Biochemist: The target is a bacterial type II toxin-antitoxin system RelE/ParE family toxin.

Target sequence: MSWDYSISGRALKQLKKLDKQAAAQILGYLDERITGTEDPRQWGKQLKGELNNIWRYRSGNYRILCQLQDDVFIVLVLEAGHRKDIYK

Starting binder: DNEYFEASKRRVQKLYLRAYLAIAKGDKKKAKKTIKKLEKLLKRYQGDSKENKEIRKDARKAIRELKEKLAQ

Predicted complex (target, then binder):
Amino acid sequence: MSWDYSISGRALKQLKKLDKQAAAQILGYLDERITGTEDPRQWGKQLKGELNNIWRYRSGNYRILCQLQDDVFIVLVLEAGHRKDIYK
Amino acid sequence: DNEYFEASKRRVQKLYLRAYLAIAKGDKKKAKKTIKKLEKLLKRYQGDSKENKEIRKDARKAIRELKEKLAQ
């Protein structure tokens, strides 16, 4: 099954606060790695002890915190930004 | 049917962000083209269903914000 991503209101606000190059890099990562994938876990790391299926992706100095929704094949982006601002 | 509407909601979000970044980069041609795609999508969802109303609300908000930003 082919996955896609969706962006939470919080993550959307975070992306709009980043400089345009940073936001483009994060969105490019999602478009390249997540949209259309059969395996969204391939480049991610599951956060230990999380009951909500929380995964982290990395693109350079940026982190993308996501919830994987297996029943609908959606990677929900919860937070996105510089690694110094995303502590998980 | 619900997955069709959910995919359309995600497309609204992606088009919004594409246009938002185009405006931030000064690429007005790309921004205007992308806004037209949002307006076309809005016209597709004209019925009274909850799904159509939600998509229209999201698309209208996106278009308003983008046009306001483009005018600045």

Structural biologist: All structures and outcomes here are computed rather than measured, with each effect judged by comparing predicted interfaces.

Biochemist: What does Tyr20→Ile do to the binder?

Structural biologist: Tyr20, on the first helix, rests against the target's Lys16 and hydrogen-bonds to its backbone. The variant is predicted to bind much more weakly than the starting design. It has no reliable placement, perhaps because isoleucine lacks both ring and hydroxyl.

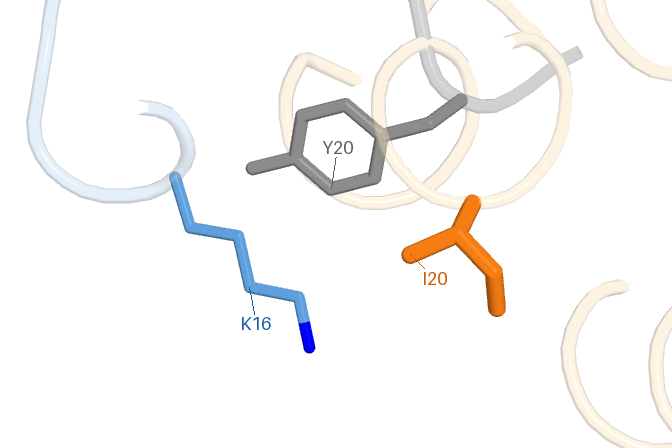
Tyr20→Ile beside target Lys16, with the old side chain gray, the new one orange and the target blue. These views use one predicted model apiece and draw its polar contacts as dashes; a bond that most other predictions lack is treated as absent in the text.

Biochemist: And Ala24→Gly, a turn further along?

Structural biologist: The binder's Ala24 sits against target Lys20. With glycine it is predicted to bind more tightly, making this the incumbent. Glycine only grazes that lysine, so the contacts don't explain the gain.

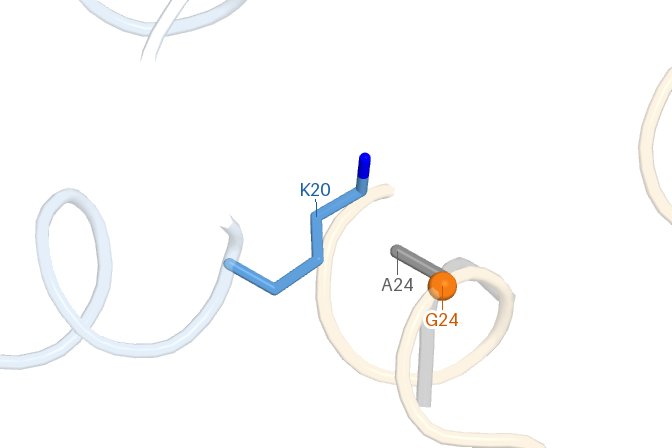
Ala24→Gly near target Lys20.

Biochemist: What about Tyr20→Gln?

Structural biologist: In the incumbent, Tyr20 touches target Lys20 as well as Lys16. Much weaker binding is predicted, with no dependable pose. Glutamine can hydrogen-bond, but probably cannot replace the ring's broad surface.

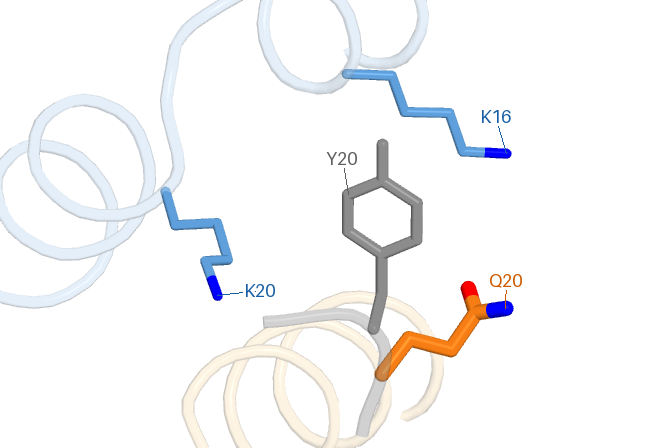
Tyr20→Gln with target Lys16 and Lys20.

Biochemist: And its neighbor, Leu21→Gln?

Structural biologist: Leu21 nestles against Lys20, Ala23 and Ala24 on a target helix. This variant is predicted to bind far more weakly. Its placement is uncertain; a polar amide probably suits those small nonpolar alanines poorly.

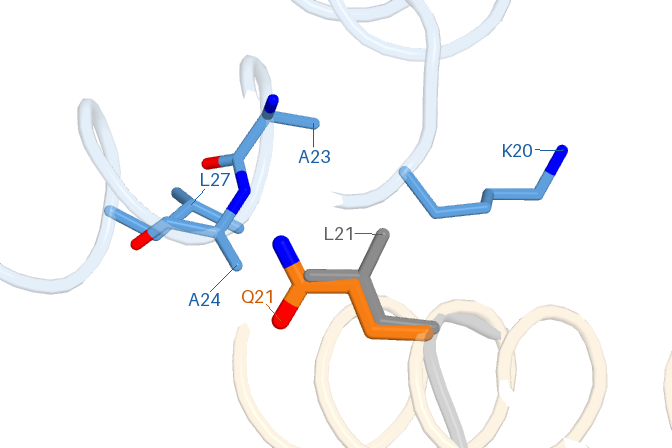
Leu21→Gln laid onto the incumbent's pose, with target Lys20, Ala23, Ala24 and Leu27.

Biochemist: How does Lys14→Leu fare?

Structural biologist: Lys14, earlier in the first helix, forms a salt bridge with target Asp4 and leans on target Tyr5. Predicted binding weakens sharply, and no clear pose emerges. That acidic spot on the target's strand likely needs a positive partner.

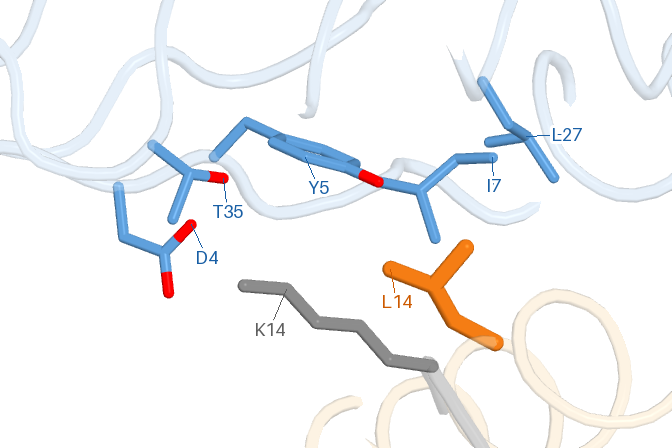
Lys14→Leu near target Asp4 and Tyr5.

Biochemist: What happens with Arg10→Gln?

Structural biologist: Arg10, on the same helix, also pairs with target Asp4 and lies against the target's Ser6 and Ile74. With glutamine, the binder is expected to bind much more weakly. It cannot be placed reliably, plausibly because both charge and reach are lost.

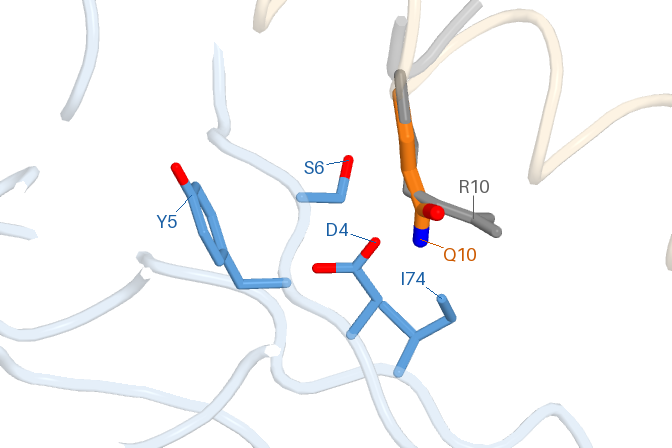
Arg10→Gln with target Asp4, Ser6 and Ile74.

Biochemist: And Tyr20→Leu?

Structural biologist: Replacing the ring that meets target Lys16 and Lys20 gives a variant predicted to bind far more weakly. The binder shifts, and leucine meets target Leu27 instead. New contacts form elsewhere, but binder Arg10 loses its salt bridge, suggesting that tyrosine helps position the whole helix.

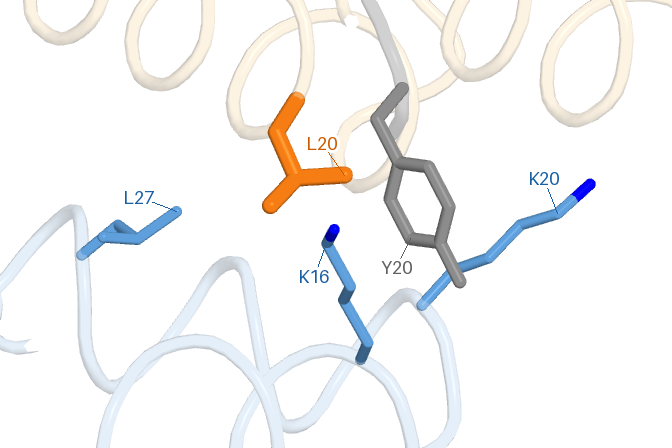
Tyr20→Leu among target Lys16, Lys20 and Leu27.

Biochemist: What about Lys25→Tyr?

Structural biologist: Lys25, near the first helix's end, contacts target Lys20. The variant is predicted to bind more tightly and becomes the incumbent, retaining Gly24. Tyrosine lies against target Lys20 and Gln21 and hydrogen-bonds to their backbones. The broader contact may help, as may removing a positive charge beside a lysine.

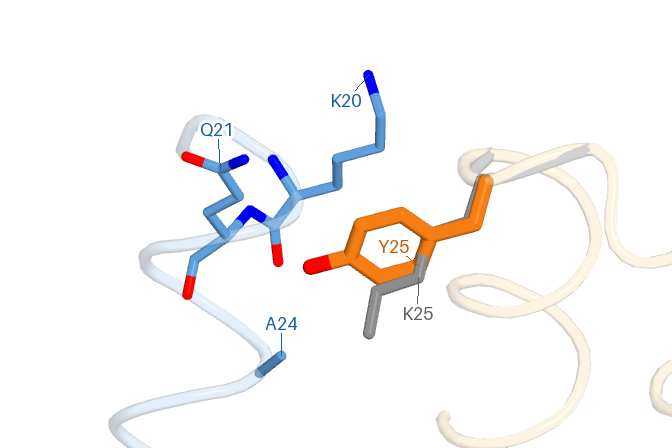
Lys25→Tyr with target Lys20, Gln21 and Ala24.

Biochemist: How does Leu17→Ile compare?

Structural biologist: Leu17, midway along the binding face, touches target Leu12 and Leu27. Its isomer yields much weaker predicted binding. Isoleucine trades target Leu27 for Ile7, the pose moves, and binder Tyr16 and Tyr20 lose their hydrogen bonds to target Lys16. Branching nearer the backbone probably spoils the fit.

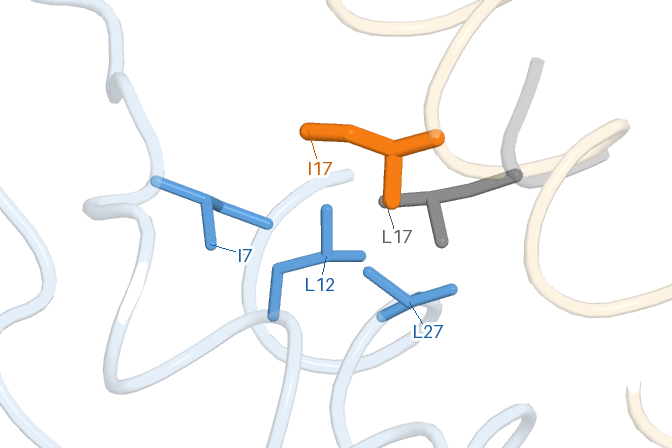
Leu17→Ile among target Ile7, Leu12 and Leu27.

Biochemist: And Leu21→Phe?

Structural biologist: Leu21 still covers target Lys20, Ala23 and Ala24. With phenylalanine, the binder is predicted to bind far more weakly. The ring leaves target Ala24 and reaches Leu15 and Leu27, while binder Tyr20 and Tyr25 lose hydrogen bonds to target Lys16 and Gln21, respectively. Size apparently matters here, alongside nonpolar character.

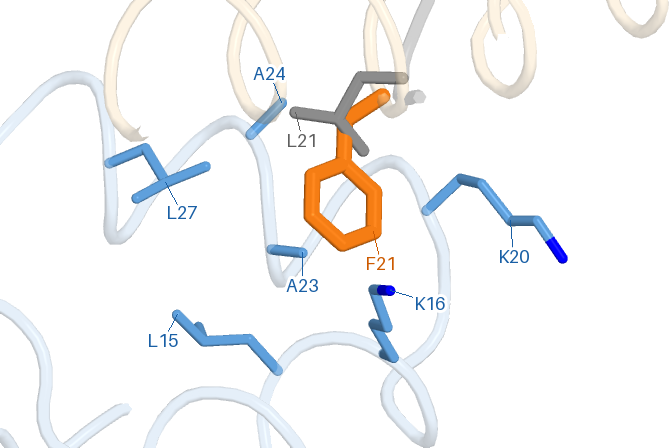
Leu21→Phe with target Leu15, Lys20, Ala23, Ala24 and Leu27.

Biochemist: What about Tyr16→Glu together with Tyr25→Thr?

Structural biologist: Tyr16, on the first helix, touches and hydrogen-bonds to target Lys16; Tyr25 engages target Lys20 and Gln21. Together the edits greatly weaken predicted binding. Glutamate forms a salt bridge with target Lys16, while threonine scarcely reaches target Lys20. Lost aromatic packing may be responsible, but neither edit is isolated.

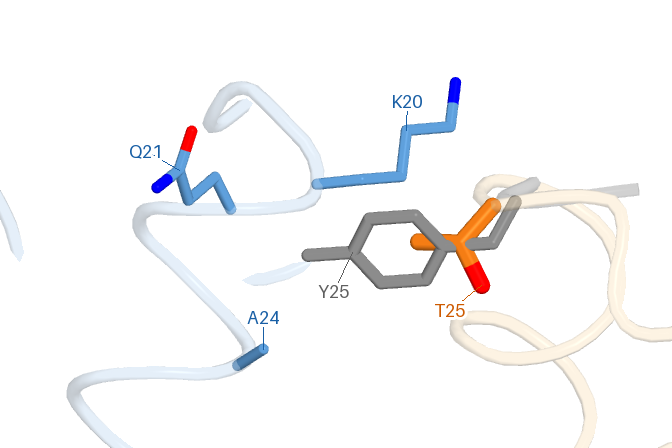
Tyr25→Thr near target Lys20, Gln21 and Ala24.

Biochemist: And Lys14→Met with Leu17→Ile?

Structural biologist: Lys14 meets target Asp4 and Tyr5, and Leu17 meets target Leu12 and Leu27. This pair is predicted to bind much more weakly, without a trustworthy pose. Isoleucine was already costly alone; losing the charge may contribute, though methionine's share is unknown.

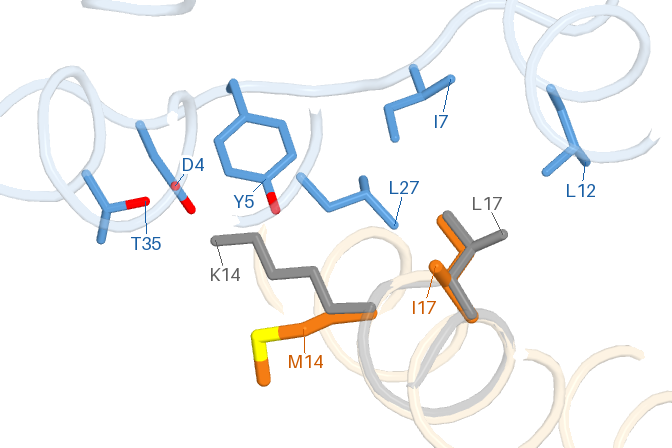
Lys14→Met and Leu17→Ile laid onto the incumbent's pose, with target Asp4, Tyr5, Leu12 and Leu27.

Biochemist: What does Tyr20→His do?

Structural biologist: Tyr20 holds target Lys16 through packing and a backbone hydrogen bond. The variant is predicted to bind more weakly, a milder loss than with the earlier replacements here. Histidine keeps the packing without the bond, suggesting that a smaller aromatic ring does part of the job.

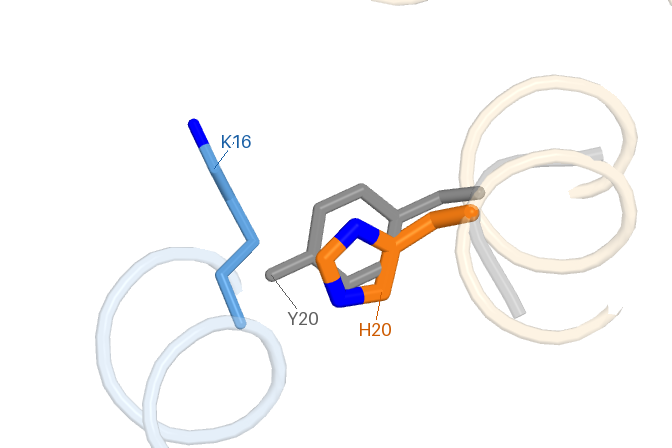
Tyr20→His beside target Lys16.

Biochemist: How about Lys14→Phe plus Tyr16→Asp?

Structural biologist: The lysine contacts target Asp4 and Tyr5, and the tyrosine target Lys16. Modelled binding is far weaker, and the binder's position is unresolved. Losing the salt bridge, losing the tyrosine or putting aspartate in a helix could each matter.

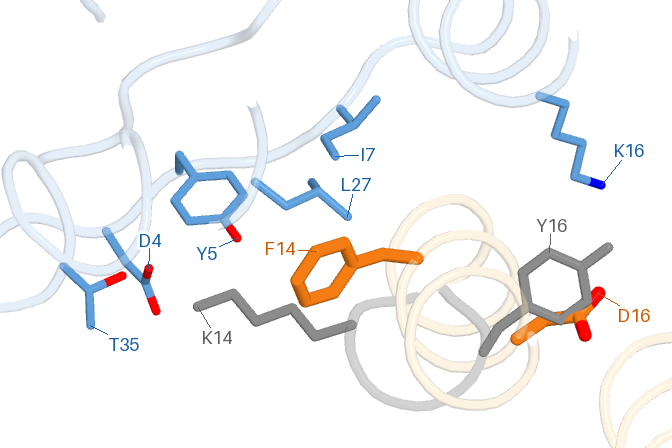
Lys14→Phe and Tyr16→Asp with target Asp4, Tyr5 and Lys16.

Biochemist: And Tyr20→Arg?

Structural biologist: With arginine replacing the ring against target Lys16, the binder is predicted to bind much more weakly. No convincing pose results. A flexible, positive side chain seems a poor substitute beside a lysine.

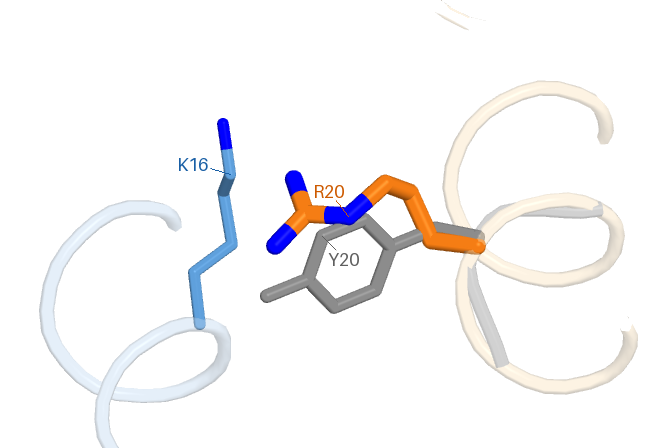
Tyr20→Arg laid onto the incumbent's pose, beside target Lys16.

Biochemist: What about Asp1→Ser with Tyr25→Phe?

Structural biologist: Asp1, in the terminal loop, has no lasting target contact; Tyr25 touches and hydrogen-bonds to target Lys20 and Gln21. Predicted to bind more tightly, this variant becomes the incumbent. Serine likewise finds no steady partner. Phenylalanine gives up the hydrogen bonds but extends the packing to target Ala24. The hydroxyl therefore looks dispensable, though neither edit alone can be credited.

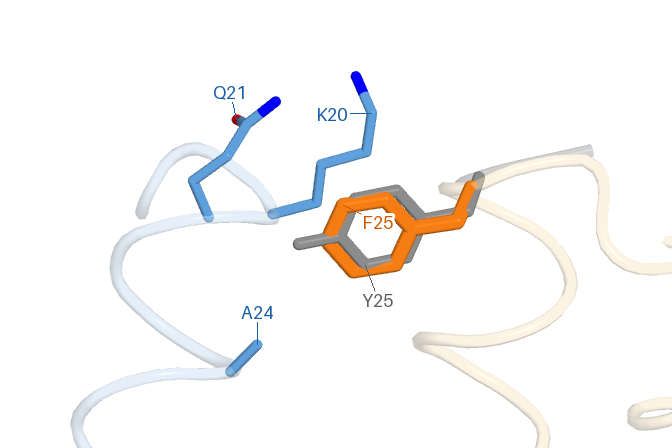
Tyr25→Phe with target Lys20, Gln21 and Ala24.

Biochemist: And Tyr20→Ile on this incumbent?

Structural biologist: Tyr20 still lies against target Lys16 and bonds to its backbone. Again the variant is predicted to bind far more weakly, with no reliable placement. The accumulated edits apparently cannot compensate for losing this tyrosine.

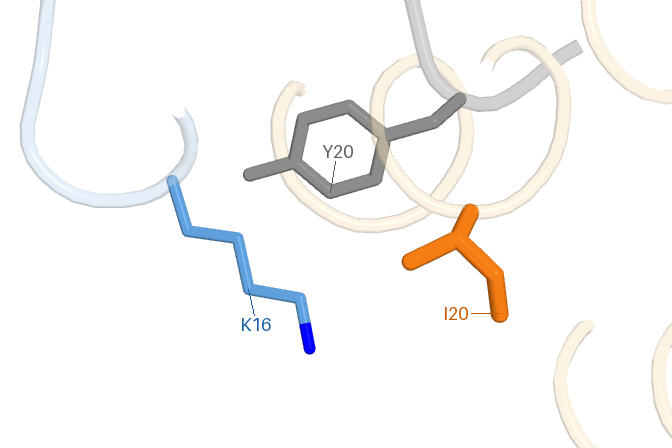
Tyr20→Ile next to target Lys16.

Biochemist: Which design is best overall?

Structural biologist: The incumbent carrying Asp1→Ser, Ala24→Gly and Lys25→Phe. It is predicted to bind much more tightly than the start, with a confidently modelled interface.

Final sequence: SNEYFEASKRRVQKLYLRAYLAIGFGDKKKAKKTIKKLEKLLKRYQGDSKENKEIRKDARKAIRELKEKLAQ

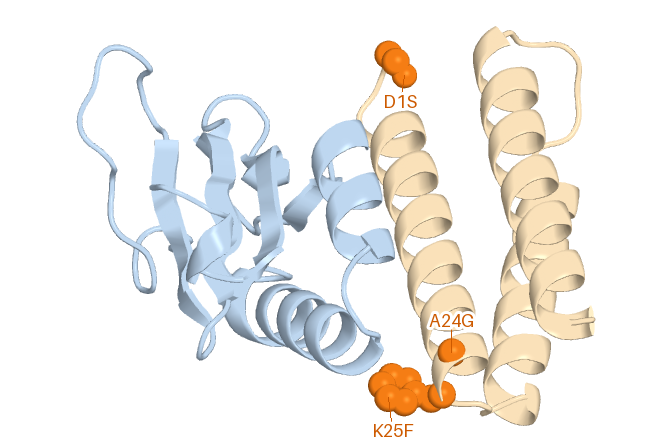
The final complex, with the target pale blue, the binder pale orange and side chains that differ from the start as orange spheres.

Biochemist: So what does this target want from a binder?

Structural biologist: The predictions favor a helix with positive Arg10 and Lys14 facing target Asp4, Leu17 against target Leu12 and Leu27, and Leu21 over target Ala23 and Ala24. They favor tyrosine at binder position 20, against target Lys16, then glycine at 24 and an aromatic ring at 25, beside target Lys20 and Gln21. The binder's Gln13 bonds to the backbone of target Ile7, and its Tyr16 and third-helix Glu65 engage target Lys16, though no variant isolates their contributions.

The predictions argue against neutralizing binder positions 10 or 14, putting isoleucine at 17, making 21 polar or bulkier, or replacing Tyr20.